Client: The target is a bacterial EfeO-type cupredoxin-like domain-containing protein.

Target sequence: MICIRLPARHMAAILTAFTLTTATCPPLRAADAPMVKIENFAFTPRELTVKPGTTVIFRNDDDIPHLVVANDSSFRSKALDTGDTYEFTFTKAGDFAYFCGLHPHMQGKITVAP

Starting minibinder: SKQELERIVQQLRQQIGQVPQQIAKVNQRQEYYLQRYLAGNDPGYALRQLIELDAEDAELRRQLKALVKQFEENFDALMQ

Predicted starting complex, target first:
């Protein structure tokens, strides 16, 4: 099944999708993995909260290389060129600060809350 | 030694940080000659300049990749 975003009529369909509309909802899409963009020497969002088991995607949108390095060494990417991604699945609750190994002043945090 | 690795890593950060500034200067010159080419202002010369600047950009990007590879190797050793 093709994943199609519902276009401009989605507000009306949501509001008119009263309880009497089709008993068959499409299955929920697998949640899109949350993304941290790396651009302009920053991680965006700087702080992100996820549930245990969430895979977070880091994507470099800068024209220069960056890294993602956990302060506690629990994850470390290779150098990411423009357009490259790094994925990590957070399984344990806690706070996971990280930084760019090339630019240590670039810092972010993933909070994993049950 | 760990102190030597830290010095090498910091030196590589500085070298890597300089390359994007050099690429930006090349890109500014590329934009200048592209505008001259499109305007018909000495387009043969402008085209030759664009070819040379493309080669300079490619060389700078190769240098950046080589420096980043050296950084990764030394940084991995430092973090062990």
């Amino acid at each position: 099944m093709i994943c199609i975003r519902l276009p401009a009529r989605h507000m009306a369909a949501i509001l008119t999708a009263f309880t009497l509309t089709t008993a068959t909802c499409p299955p929920l899409r697998a949640a899109d993995a949350p993304m941290v963009k790396i651009e302009n020497f920053a991680f965006t969002p700087r702080e992100l909260t996820v549930k245990p088991g969430t895979t977070v995607i880091f994507r470099n949108d800068d024209d220069i290389p960056h890294l993602v390095v956990a302060n506690d060494s629990s994850f470390r990417s290779k150098a990411l060129d423009t357009g490259d991604t790094y994925e990590f699945t957070f399984t344990k609750a806690g706070d996971f600060a990280y930084f760019c190994g090339l630019h240590p002043h670039m810092q972010g945090k993933i909070t994993v809350a049950p | 030694s760990k102190q030597e690795l830290e010095r090498i890593v910091q030196q590589l950060r500085q070298q890597i940080g300089q390359v994007p500034q050099q690429i930006a200067k090349v890109n500014q010159r590329q934009e200048y000659y592209l505008q001259r080419y499109l305007a018909g202002n000495d387009p043969g010369y402008a085209l030759r300049q664009l070819i040379e600047l493309d080669a300079e950009d490619a060389e700078l990007r190769r240098q950046l990749k080589a420096l980043v590879k050296q950084f990764e190797e030394n940084f991995d050793a430092l973090m062990q």

Consultant: All structures and binding effects here are computed predictions, with no experimental measurements behind them.

Client: How does E72D+F75Y in the binder change binding?

Consultant: It erodes predicted binding severely, leaving no reliable placement on the target. In the starting design, E72 lies against target K78 and A79 and hydrogen-bonds to the A79 backbone, while F75 rests on target V69, F99 and G101. Aspartate may fall short, or tyrosine's hydroxyl may suit that greasy patch poorly; the pairing hides which matters.

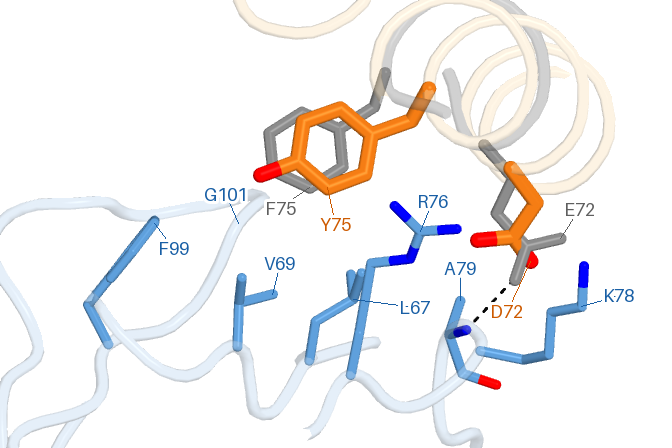
E72D+F75Y near target V69, K78, A79 and F99, with old side chains gray, new ones orange and target residues blue. Each close-up shows one of several predicted models, with close polar atoms joined by dashes; the text goes by what most predictions agree on, which may be fewer bonds.

Client: R7Q: good idea or bad idea for binding?

Consultant: Neither, really. Predicted binding holds about steady. Neither arginine nor glutamine keeps in touch with the target from this spot on the first helix, so the charge seems dispensable.

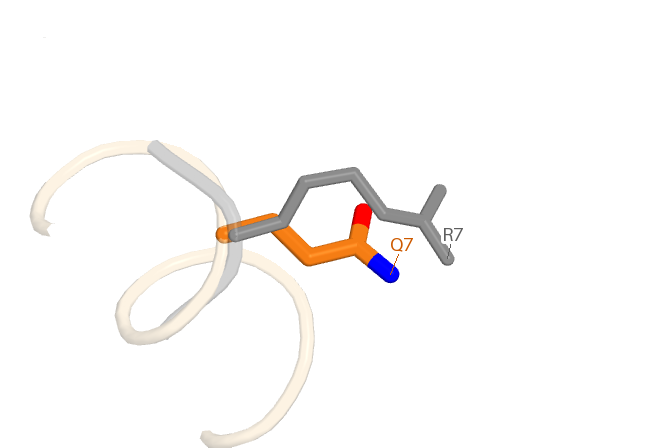
R7Q, with no target residue near enough to draw.

Client: Would R13Y+M79D hurt how the binder sticks?

Consultant: Yes, it's predicted to hurt badly, and the binding mode becomes uncertain. Binder R13 hydrogen-bonds to the backbone of target G101 and lies along L102 and P104 in the same loop, whereas M79 only grazes target R76. Losing the arginine is the likelier cause, though this variant can't separate them.

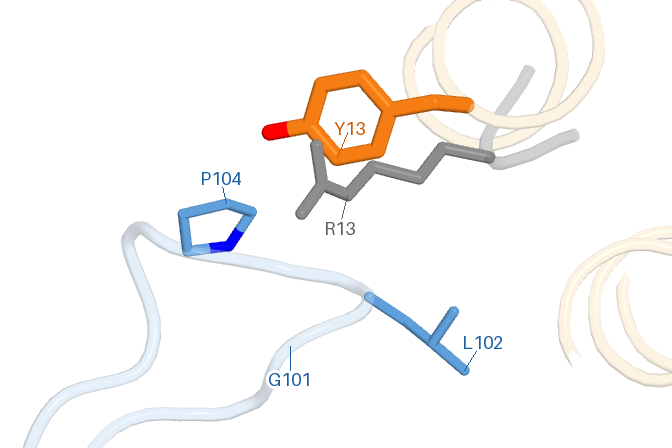
R13Y beside target G101, L102 and P104.

Client: What does R13Q do by itself?

Consultant: It erodes predicted binding severely, again with no dependable docking. Glutamine can donate hydrogen bonds, but it is shorter and uncharged. With tyrosine also faring poorly, I infer that the target's G101 loop favors arginine's reach and charged tip.

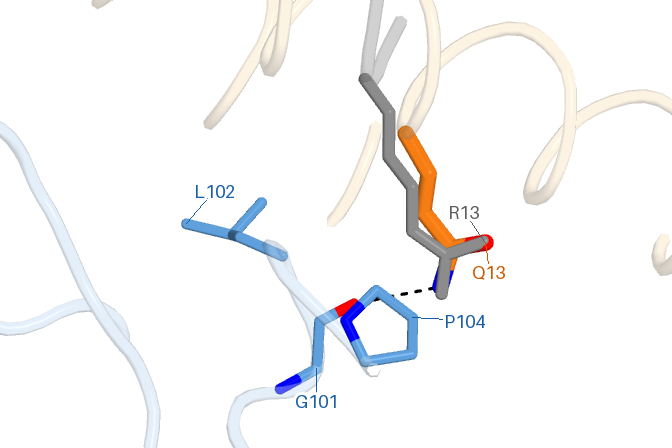
R13Q beside target G101, L102 and P104.

Client: Is F71L+E72K a good idea or a bad one?

Consultant: Bad idea; predicted binding drops steeply, and no trustworthy arrangement emerges. Binder F71 covers target L67, G101 and L102, and leucine offers less surface. Lysine at 72 also brings a positive charge toward target K78. Either could be responsible.

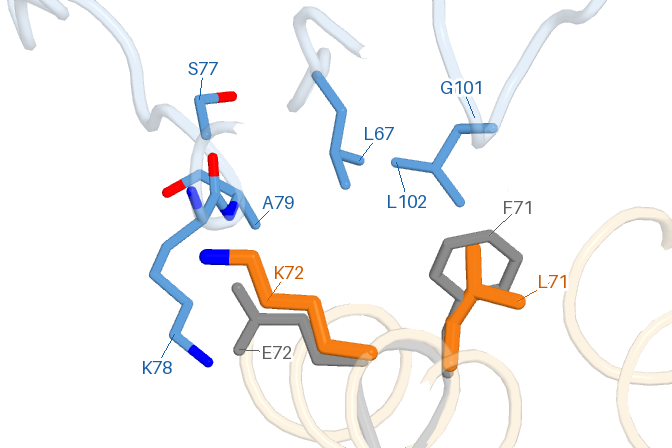
F71L+E72K laid onto the earlier design's pose, near target L67, K78, A79 and L102.

Client: Would F75I+M79F hurt?

Consultant: Yes, it's predicted to hurt a great deal, leaving the binder's position unresolved. Branched isoleucine may not replace the flat ring against target V69, F99 and G101, and the new ring at binder position 79 could crowd the area around target R76. Neither mutation can be singled out.

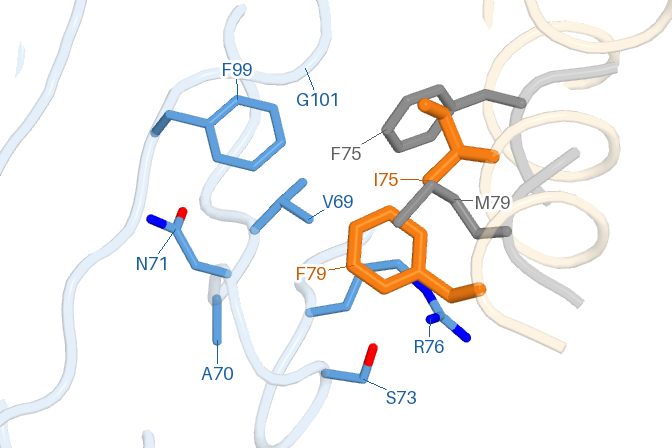
F75I+M79F near target V69, S73, R76 and F99.

Client: How does Q30E+D54Q change binding?

Consultant: It boosts predicted binding, making this the best design so far, and both mutations carry forward. The binder shifts on the target, yet neither position holds a lasting contact before or after. Moving a negative charge from the second helix to the first may favor the new placement, but the contacts don't explain the gain.

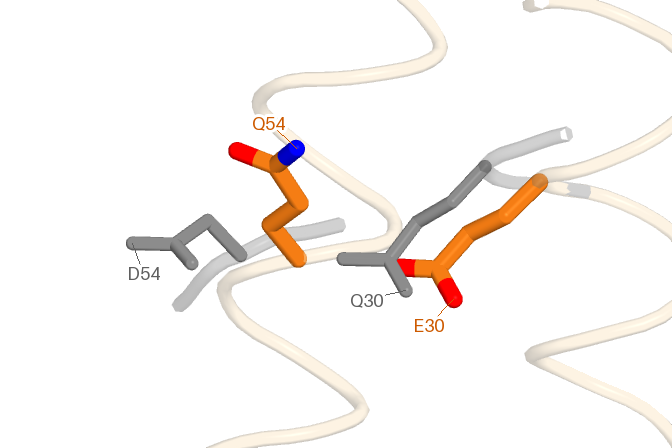
Q30E+D54Q, with no target residue near enough to draw.

Client: P20E on top of that: good idea or bad?

Consultant: Good idea; predicted affinity rises sharply, and this becomes the best design so far. Proline lies against target I64. Glutamate keeps that contact and also reaches target H103, hydrogen-bonding to it. Removing a proline may steady the first helix too.

Elsewhere, binder R61 gains a salt bridge to target D63 and a hydrogen bond to its backbone, and binder V68 meets target L102. Binder I16 lets go of target L102, and binder F71 of target L67. The benefit may therefore come partly from a reseated interface.

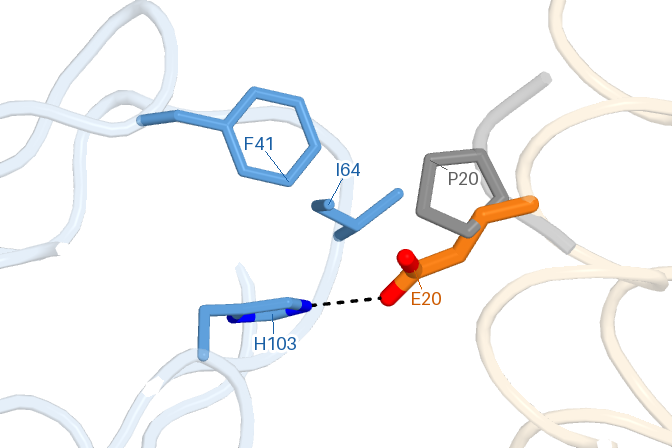
P20E near target F41, I64 and H103, with the old binder laid onto the new pose.

Client: Would adding M79D alone hurt?

Consultant: Yes, it's predicted to hurt. Methionine only brushes target S73 and R76, while aspartate forms a salt bridge with R76, so the contacts don't account for the loss. Binder D76 already pairs with that arginine, and another acid nearby may just compete.

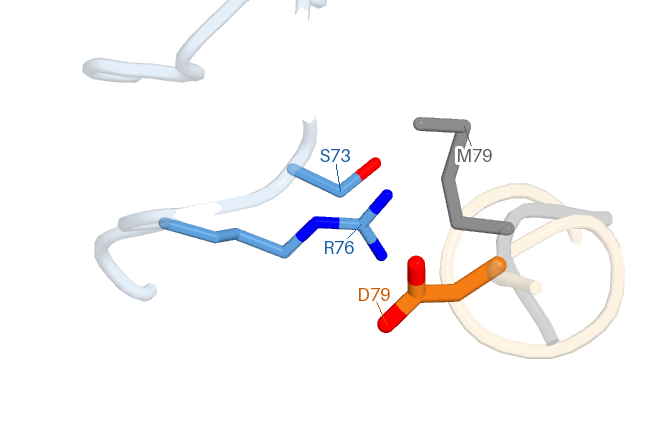
M79D beside target S73 and R76.

Client: What does E20D+N27H do to binding?

Consultant: It erodes predicted binding severely. The shorter aspartate still touches target I64 but loses H103. At binder position 27, histidine stays against target R9, gives up a backbone hydrogen bond with it and gains a hydrogen bond to target D63. Binder V68 also leaves target L102. Lost reach at 20 is a plausible cause, but histidine may share the blame.

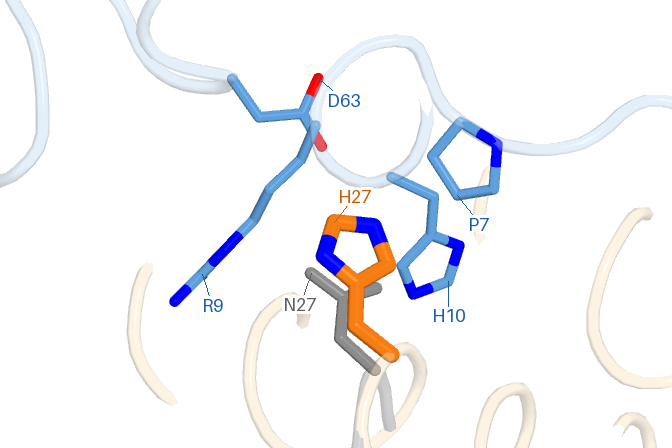
N27H near target P7, R9, H10 and D63.

Client: L64M: good idea or bad?

Consultant: Neither, really; predicted binding is about level, so leucine stays. Both side chains rest on target P65, which apparently accepts either nonpolar partner. Binder V68 loses touch with target L102, at little evident cost.

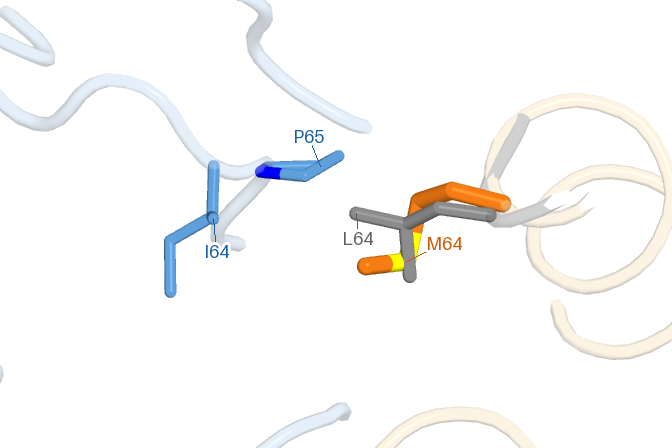
L64M beside target I64 and P65.

Client: Would F75W hurt?

Consultant: Yes, it's predicted to hurt. In the best design so far, F75 sits among target L67, V69 and R76. Tryptophan keeps V69 and reaches F99, but loses L67 and R76. Together with the tyrosine and isoleucine variants, this suggests a site suited to phenylalanine's size and shape.

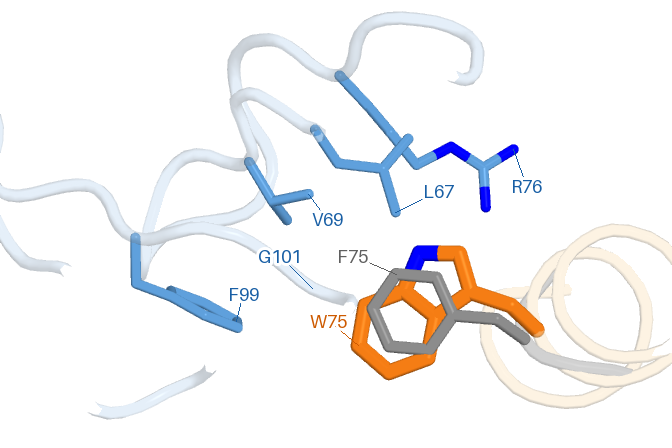
F75W among target L67, V69, R76, F99 and G101.

Client: How does D76Q change binding?

Consultant: It erodes predicted binding. The binder's aspartate forms a salt bridge with target R76, which neutral glutamine merely skims. Binder F75 also slips from target R76 toward F99, and binder Q54 picks up target I4. Those new contacts apparently don't replace the charge pair.

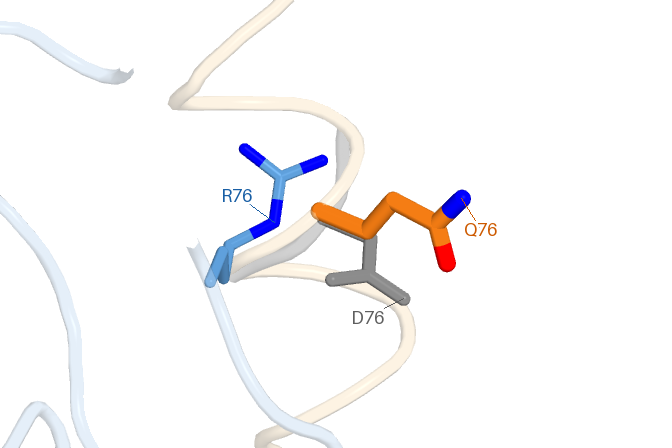
D76Q opposite target R76.

Client: Is R61Y+F71M a good idea or a bad one?

Consultant: Bad idea; predicted binding drops steeply. Tyrosine keeps the hydrogen bond to the backbone of target D63 but can't form the salt bridge. Methionine keeps target L102 but loses G101. Binder K65 gains a salt bridge to target D81 and binder F75 reaches target F99, without making up the difference. Either mutation, or both, could drive the loss.

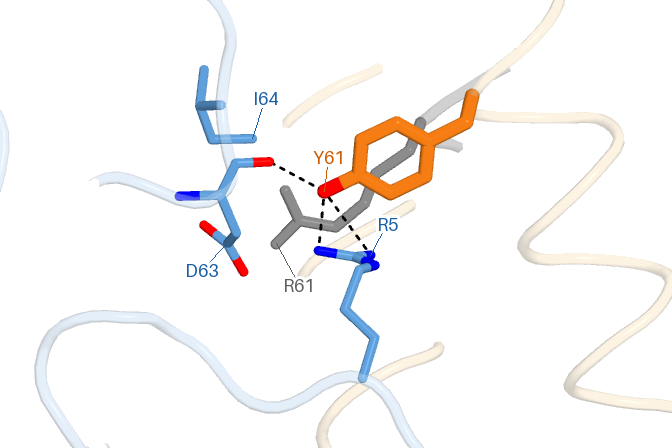
R61Y near target R5, D63 and I64.

Client: Would V68M hurt?

Consultant: Yes, it's predicted to hurt. Methionine touches target P65 and L102 just as valine does. Binder R13 and I16 gain contact with target L102, while binder F75 loses target R76. The longer side chain may nudge the helices out of their best fit, though the contacts leave the cause unclear.

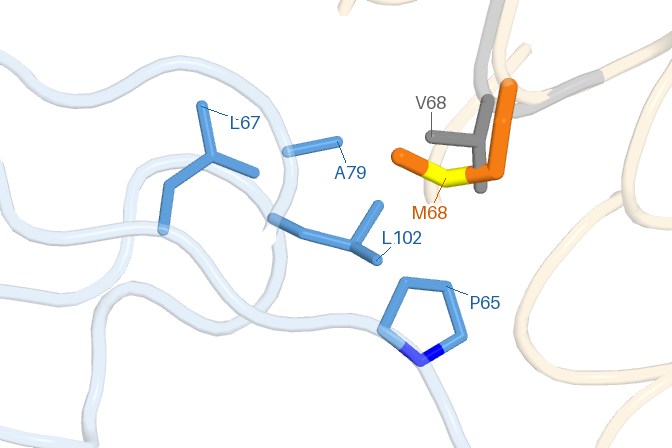
V68M among target P65, L67, A79 and L102.

Client: What does G17A+E30Q do?

Consultant: It leaves predicted binding about as is, and neither mutation is kept. Binder position 17 has no persistent target contact as glycine or alanine. Binder E30 now lies against target P7, and glutamine loses that contact. It seems minor, unless alanine's preference for helices offsets the loss.

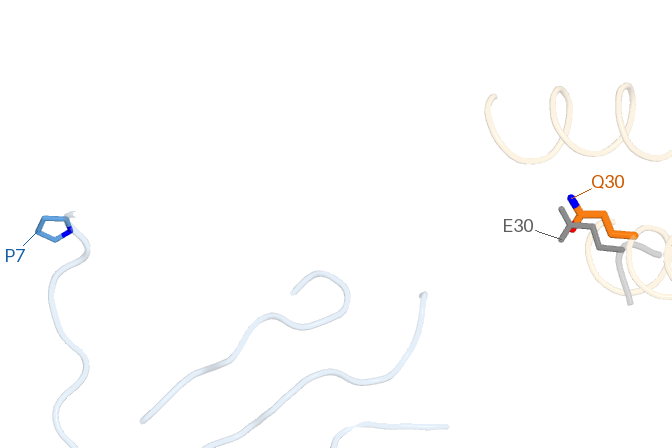
E30Q beside target P7.

Client: Which design comes out best overall?

Consultant: The one carrying P20E+Q30E+D54Q. Its predicted binding is far better than the start's, and its interface is modelled with confidence.

Final sequence: SKQELERIVQQLRQQIGQVEQQIAKVNQREEYYLQRYLAGNDPGYALRQLIELQAEDAELRRQLKALVKQFEENFDALMQ

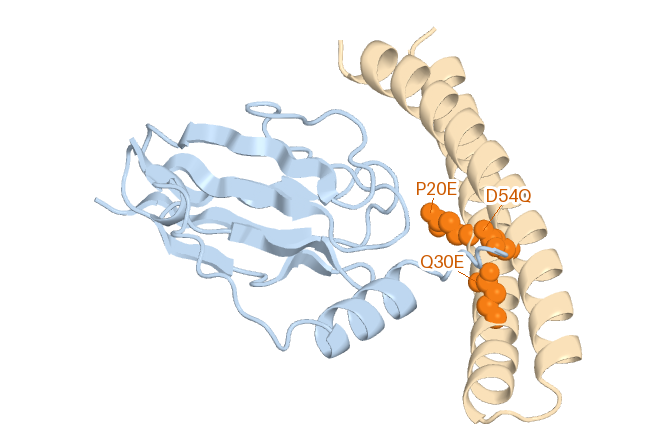
The whole final complex, with the target pale blue, the binder pale orange and the side chains that differ from the start as orange spheres.

Client: So what does this target want from a binder?

Consultant: The predictions favor a closely fitted nonpolar core on the binder's second helix: leucine or methionine at 64 against target P65, compact valine at 68 against P65 and L102, and phenylalanine at 75 against L67, V69 and R76. Binder F71 over target G101 and L102 also looks worth keeping, though it changes only in paired variants.

Around that core, they favor charged side chains of the right length: arginine at 13 for the target's G101 backbone, glutamate at 20 for target H103, and aspartate at 76 for target R76. With less direct evidence, they also favor arginine at 61 for target D63 and glutamate at 72 for the target's A79 backbone. At the edge, binder N27, E30, L34, L47 and Q54 meet the target's stretch from I4 to R9, but their separate contributions are unknown.

The predictions argue against replacing binder R13, neutralizing D76, enlarging V68 or F75, or adding an acid at 79, even where a new contact appears.